# A nanobody against a widow spider venom protein

A glutamate on a short loop between two helices marked the binding site on alpha-latrotoxin-associated low molecular weight protein-2, from Latrodectus tredecimguttatus. A nanobody directed at this site was edited by a script, and each mutant was compared with the running best. All structures and changes in binding were predicted, and none was measured.

Target sequence: QDSLDPAEFGCADDVNQAELLKNNDICLQCEDLHKEGVVFSLCKTNCFTTEYFQHCVKDLEEAKKEPPE

Starting nanobody: QLQLVESGGGLVQPGGSLRLSCAASGFTVSDYWMAWVRQPHGKGLEYIATIRHGSSRKWYSDSVKGRFTISRDNAKNTLYLQMNSLKPEDTAMYYCAKTIWFATGFVIILYKGQGTQVTVSS

Predicted structure:
């Protein structure tokens, strides 16, 4: 999908589409890391402004430092 | 269909040892941060040990560090807690849990078993 509906994320209609796509991808990667759909739902909440988005950002940073087994 | 079944609890004297098991079904334990949590009677839950995918990273609370060892057998889809040098203050209901454990330290318990009682008394 090459564009996203801001309303599905609780974002304003004029949100930058590139930023929306980037943050959506962060949340999808976080969900893949944890294998749970609730992670995506929490991560995307309120236009990516909750602590869950920040938890996911930190997790993805740490995953780059610790290669998978 | 997701299920966690703890076993191995019982009555033991101070200084004794027990090994708890947690048989999991409906998911693969090696994909998740798995944890042991305990609840003394009338008190809240305490996170005591966690193990990350691949067994390369474990965490222990200060109350059990050096005495308890968390481990996992991927072939049996089973989590273990080896408890040595048991003390009366270790008396509690022990649960295994499927968790999301963020690098920030925040934890979400997705599912917790029914528990197994450990009682340490002379």
């Amino acid at each position: 999908q090459d564009s996203l509906d801001p309303a599905e994320f609780g974002c304003a209609d004029d949100v930058n589409q590139a930023e929306l796509l980037k943050n959506n991808d962060i949340c999808l990667q976080c969900e893949d890391l944890h294998k749970e759909g609730v992670v995506f739902s929490l991560c995307k909440t309120n236009c990516f402004t909750t602590e869950y988005f920040q938890h996911c950002v930190k997790d993805l940073e740490e995953a780059k430092k610790e290669p998978p087994e | 269909q997701l299920q966690l079944v703890e076993s191995g609890g019982g009555l033991v004297q101070p200084g004794g040892s027990l090994r708890l098991s947690c048989a999991a079904s409906g998911f693969t334990v090696s994909d998740y941060w798995m944890a042991w949590v305990r609840q003394p009677h009338g008190k809240g839950l305490e996170y005591i040990a966690t193990i990350r995918h691949g067994s390369s990273r474990k965490w222990y609370s200060d109350s059990v560090k050096g005495r308890f060892t968390i481990s996992r057998d991927n072939a049996k889809n089973t989590l273990y807690l080896q408890m040595n040098s048991l003390k009366p203050e270790d008396t509690a209901m022990y649960y295994c849990a499927k968790t999301i454990w963020f690098a920030t330290g925040f934890v979400i318990i997705l599912y917790k078993g029914q528990g197994t009682q450990v009682t340490v008394s002379s």

Residues were numbered sequentially along each chain, without an antibody numbering scheme. In the starting model, the target's loop glutamate, Glu36, formed a salt bridge with binder Lys98 and a hydrogen bond with binder Tyr32. The nanobody's third binding loop, CDR3, reached from this loop to the target helix carrying Tyr52, His55, Lys58 and Asp59. In CDR2, Arg52 and Arg57 formed salt bridges with target Glu66.

## CDR3 and the target's helices

The first mutant carried I100V, which removed a methyl group from a CDR3 isoleucine lying against target His34, Glu36 and Val39. With I100V, the prediction was that the binder might well bind much as before, and the edit was set aside.

Val100 still met His34 and Val39 but no longer reached Glu36. Binder Tyr32 also lost Glu36, and binder Phe102 lost His34. These contacts were apparently dispensable in this setting.

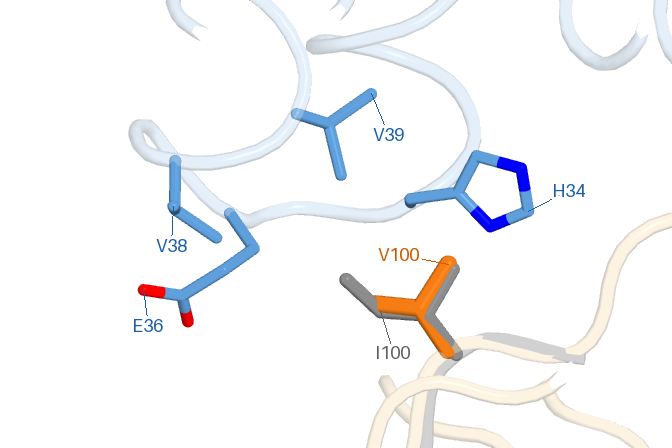
I100V is shown with the old side chain in gray, the new one in orange, and target His34, Glu36, Val38 and Val39 in blue. In every panel, a dashed line is a polar contact in that particular model; the text goes by what most predictions agree on, which may be fewer bonds.

A103P replaced a CDR3 alanine that rested against target Lys58, Asp59 and Glu62 and made a backbone hydrogen bond to Asp59. The edit was a large predicted loss for binding and was discarded.

The mutant could not be placed reliably on the target. Proline lacks an amide hydrogen and restricts the backbone, so it probably removed the bond to Asp59 or distorted the loop.

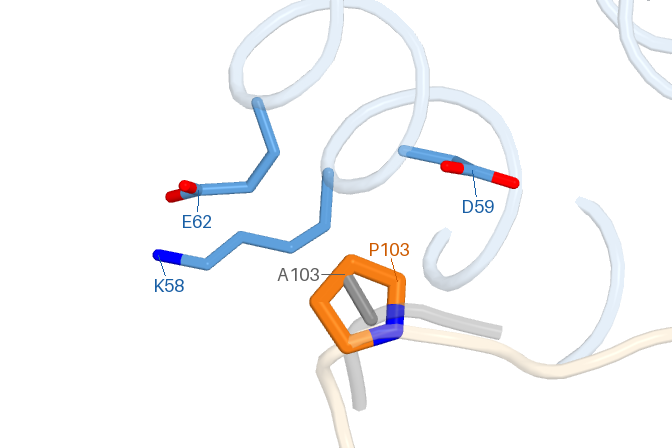
A103P is shown with target Lys58, Asp59 and Glu62.

F106V put a small branched side chain in place of a CDR3 ring that touched target Tyr52 and His55. As modelled, this edit in the binder slightly strengthened binding to the target, and the mutant became the running best.

Val106 touched only His55, while binder Phe102 and Ile108 took up contact with Tyr52, and binder Ala103 lost Lys58. Removing the ring may have let its neighbours settle against the tyrosine.

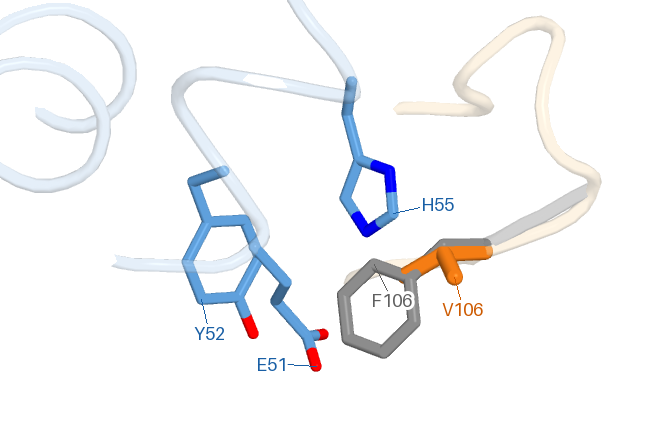
F106V is shown with target Glu51, Tyr52 and His55.

The next mutant combined S56K, I100V and L110T. Ser56 in CDR2 had no lasting contact with the target. In CDR3, Ile100 lay against target His34, Glu36 and Val39, and Leu110 against Glu36. The binder bearing these edits was predicted to engage the target more tightly than the running best did, and all three were kept.

Thr110 both touched Glu36 and hydrogen-bonded to it, although binder Tyr32 lost its own bond to that residue. Val100 kept the isoleucine's partners, and Lys56 found none. A hydroxyl plausibly suited the carboxylate better than leucine had, but the threonine's share of the gain was not isolated.

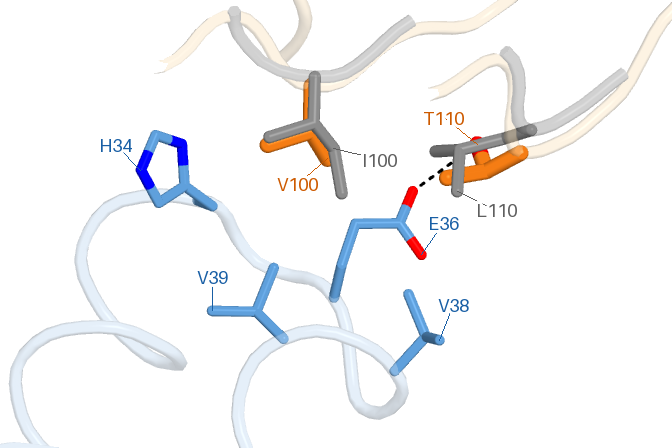
I100V and L110T are shown with target His34, Glu36, Val38 and Val39.

## CDR2 and CDR1 at the rim

R52S shortened a CDR2 arginine that, despite its salt bridge in the starting model, had no regular partner in the running best. The edit made computed binding slightly stronger and was carried forward.

Ser52 had no regular partner in this model either, and binder Thr110 lost its hydrogen bond to target Glu36. The contacts did not explain the gain.

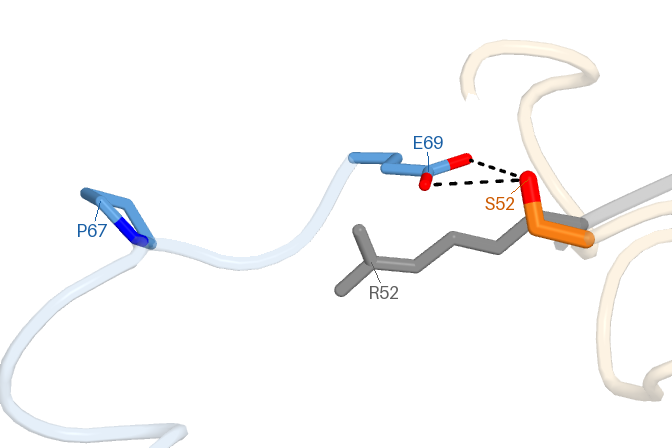
R52S is shown with target Pro67 and Glu69.

S52R, H53L and T110M were then tried together. In CDR2, Ser52 stood clear of the target and His53 only grazed target Glu69, while Thr110 in CDR3 rested on Glu36. With these edits, the binder seemed likely to bind about as avidly as before, and none was retained.

Arg52 regained the salt bridge to target Glu66, Leu53 brushed Leu33, and Met110 reached Val38 as well as Glu36. Meanwhile binder Tyr32 lost a hydrogen bond to the backbone of target Lys35, and binder Ala103 and Ile108 parted from Lys58 and Tyr52, respectively. The gains and losses may have cancelled.

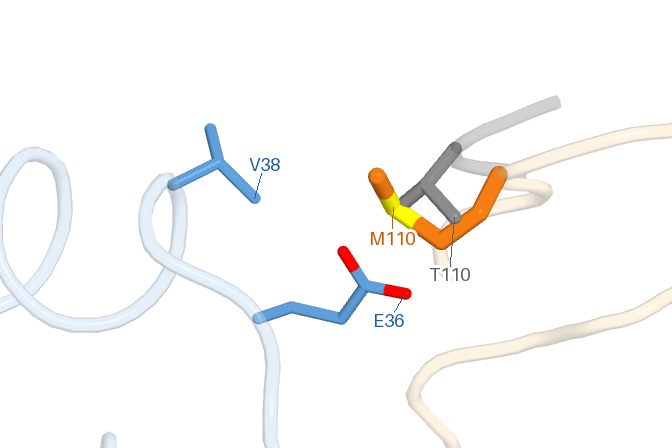
T110M is shown with target Glu36 and Val38.

H53K changed the same CDR2 histidine, with its faint contact to target Glu69, on its own. The edit was a slight predicted gain for binding and joined the running best.

Lys53 hydrogen-bonded to the backbone of target Leu33, near the end of a helix. Carbonyl groups are often exposed at such ends, and a long, positively charged side chain may have been well suited to reach one on this acidic target.

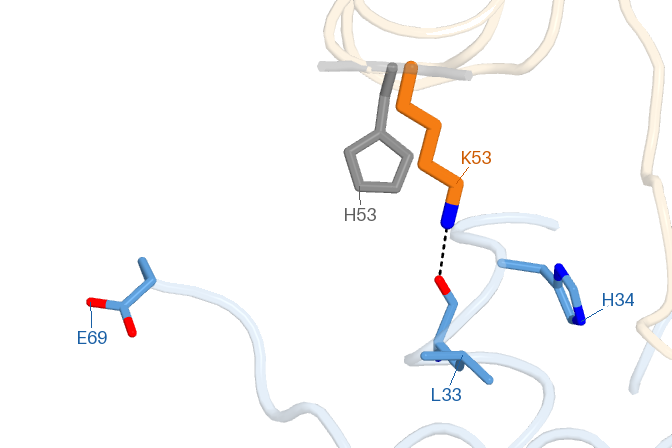
H53K is shown with target Leu33, His34 and Glu69.

V29I added a methyl group to a CDR1 valine that made no sustained contact with the target. In the calculation, this edit in the binder strengthened binding, and it was kept.

Ile29 also stayed off the target, but binder Lys56 now lay against target Glu69. The effect was presumably indirect, perhaps through fuller packing inside the nanobody that adjusted the neighbouring loops.

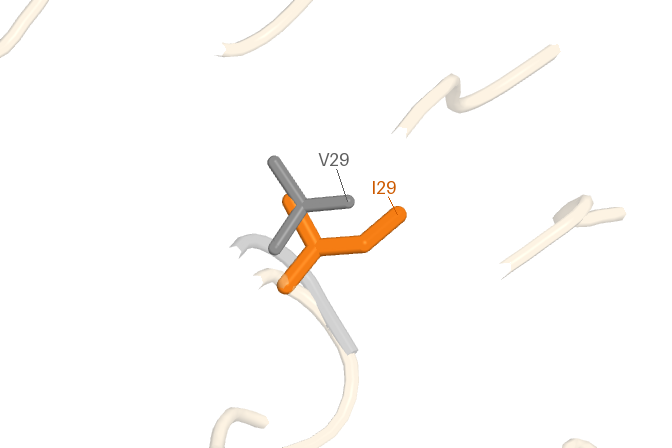
V29I is shown with no target residue near enough to be drawn.

## The His55 patch and the C-terminal tail

V106N placed an amide in CDR3 where valine rested against target His55. The binder bearing V106N was predicted to engage the target less tightly than the running best did, so valine stayed.

Asn106 still touched His55, while binder Ala103 lost target Lys58, a contact that came and went between models. Since asparagine and valine are similar in size, polarity was the likelier cause: an amide is costly to shield from water unless it gains a hydrogen bond.

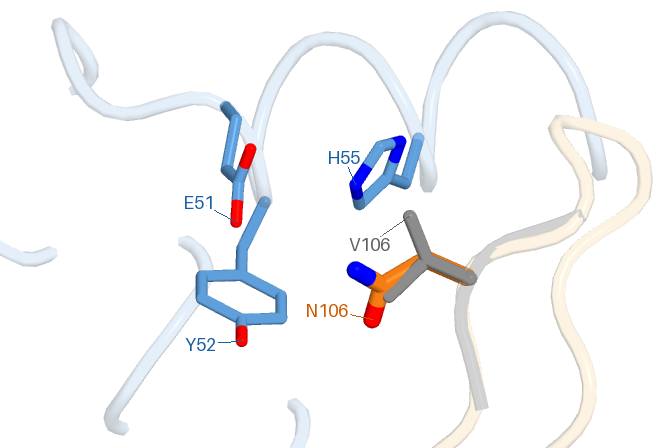
V106N is shown with target Glu51, Tyr52 and His55.

Another mutant combined S52Y, R57S and W101H. In CDR2, Ser52 by now hydrogen-bonded to the target's terminal Glu69, which Arg57 brushed. Trp101 in CDR3 skimmed target His34 and Asp59. Together the edits made predicted binding weaker, and the mutant was dropped.

Neither Tyr52 nor Ser57 held the target, and His101 kept only the same light contacts. Binder Gly54 and Lys56 lost Glu69, and binder Asp31 lost Lys35, although Ala103 and Thr110 gained target Glu62 and Val38, respectively. The bulky tyrosine may have displaced the target's tail, but the other edits could also have contributed.

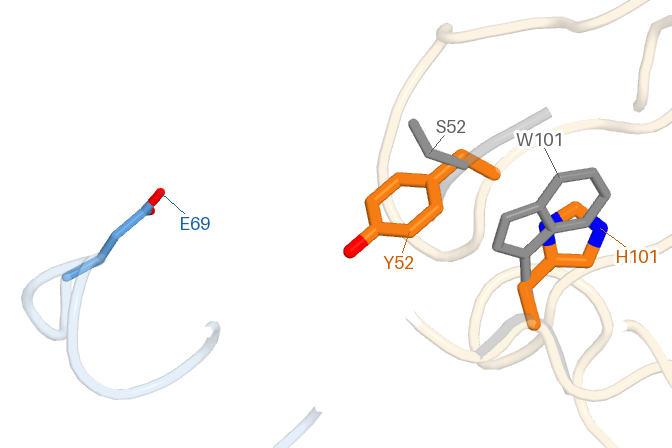
W101H and S52Y are shown with target Glu69.

K56N, W101R and V106F altered a lysine lying on target Glu69, the tryptophan skimming His34 and Asp59, and the valine against His55. With these edits, the binder was expected to bind less avidly, and the running best was unchanged.

Asn56 still touched Glu69, and binder residues 55, 56 and 57 gained backbone hydrogen bonds to it. Arg101 remained marginal, Phe106 recovered target Tyr52, and Ala103 exchanged target Lys58 for Glu62. The added bonds did not account for the loss. Undoing the favorable F106V edit probably explained part of it.

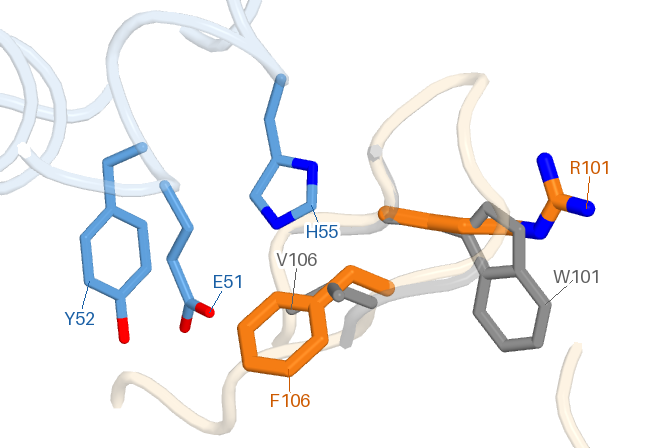
V106F and W101R are shown with target Glu51, Tyr52 and His55.

G54Y added a ring to a CDR2 glycine that made a backbone hydrogen bond to target Glu69. The edit was roughly binding-neutral in the prediction and was not adopted.

Tyr54 kept that bond and lay against Glu69, to which binder Lys53 and Lys56 gained backbone hydrogen bonds. Binder Thr110 bonded to Glu36 again, and Ala103 lost target Lys58. Extra bonds to an exposed, probably mobile chain end may have done little more than replace bonds to water.

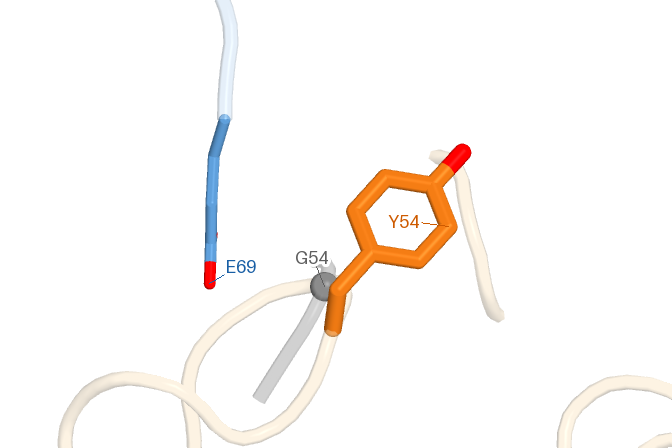
G54Y is shown with target Glu69.

## The flanks of CDR3

R57S and W101F changed two peripheral binder residues, Arg57 grazing target Glu69 and Trp101 grazing His34 and Asp59. As computed, the pair slightly strengthened binding to the target, and both were kept.

Ser57 and Phe101 made the same faint contacts, which left the gain unexplained. Neither position appeared to need so large a side chain.

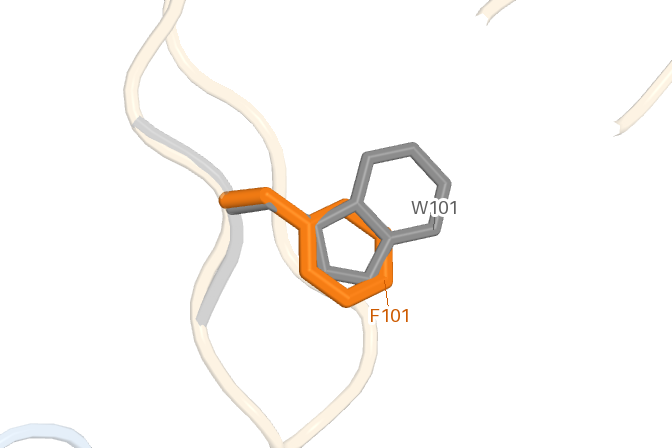
W101F is shown with no target residue near enough to be drawn.

F101Y and I108W enlarged two CDR3 residues. Phe101 lightly touched target His34 and Asp59, and Ile108 lay against target Tyr52. The binder bearing both edits was predicted to engage the target far less tightly than the running best did, and they were rejected.

Tyr101 kept the light contacts, but Trp108 left Tyr52 for target Val38 and Leu42. Binder Val100 lost Val39, and binder Ala103 gained Glu62. The large indole probably disturbed the fit of CDR3, although an effect of the new hydroxyl at 101 could not be excluded.

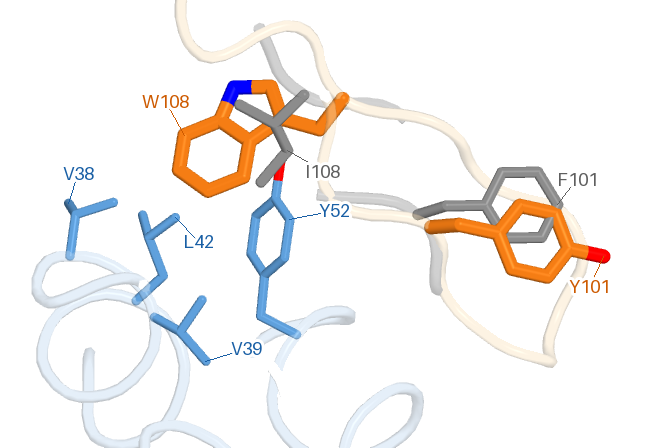
I108W and F101Y are shown with target Val38, Val39, Leu42 and Tyr52.

## The whole interface

The best design carried V29I, R52S, H53K, S56K, R57S, I100V, W101F, F106V and L110T. It was predicted to bind far better than the starting nanobody, and its interface was modelled with confidence.

Final nanobody: QLQLVESGGGLVQPGGSLRLSCAASGFTISDYWMAWVRQPHGKGLEYIATISKGSKSKWYSDSVKGRFTISRDNAKNTLYLQMNSLKPEDTAMYYCAKTVFFATGVVIITYKGQGTQVTVSS

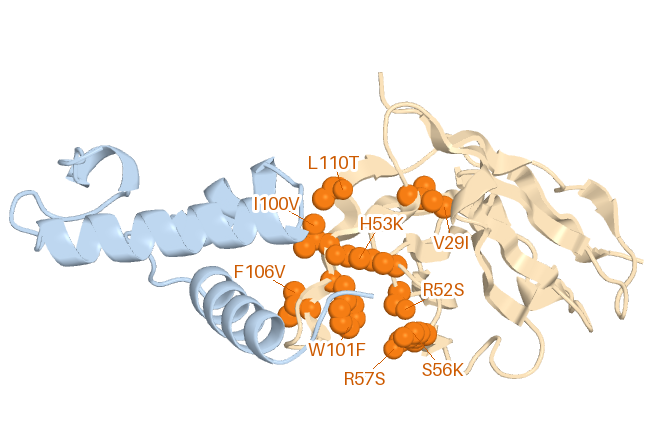
The final complex is shown with the target in pale blue, the binder in pale orange, and the side chains that differ from the start as orange spheres.

The predictions favored an interface carried by CDR3. Binder Lys98 and Thr110 offered a positive charge and a hydroxyl to target Glu36, with Val100 alongside. Binder Phe102 spread its ring across target His34, Tyr52, His55 and Asp59, while the Ala103 backbone bonded to Asp59 and Thr104 to His55. Modest aliphatic side chains at binder positions 106 and 108 suited His55 and Tyr52.

At the rim, binder Asp31 and Tyr32 held target Lys35, and binder Ser52, Gly54 and Lys56 held Glu69. The predictions favored a small residue at binder position 52, lysine at 53 and isoleucine at 29. They disfavored proline at 103, an amide at 106 and, on the evidence of combined edits only, bulky rings at 52 and 108. Additional hydrogen bonds to the target's tail did not reliably improve predicted binding.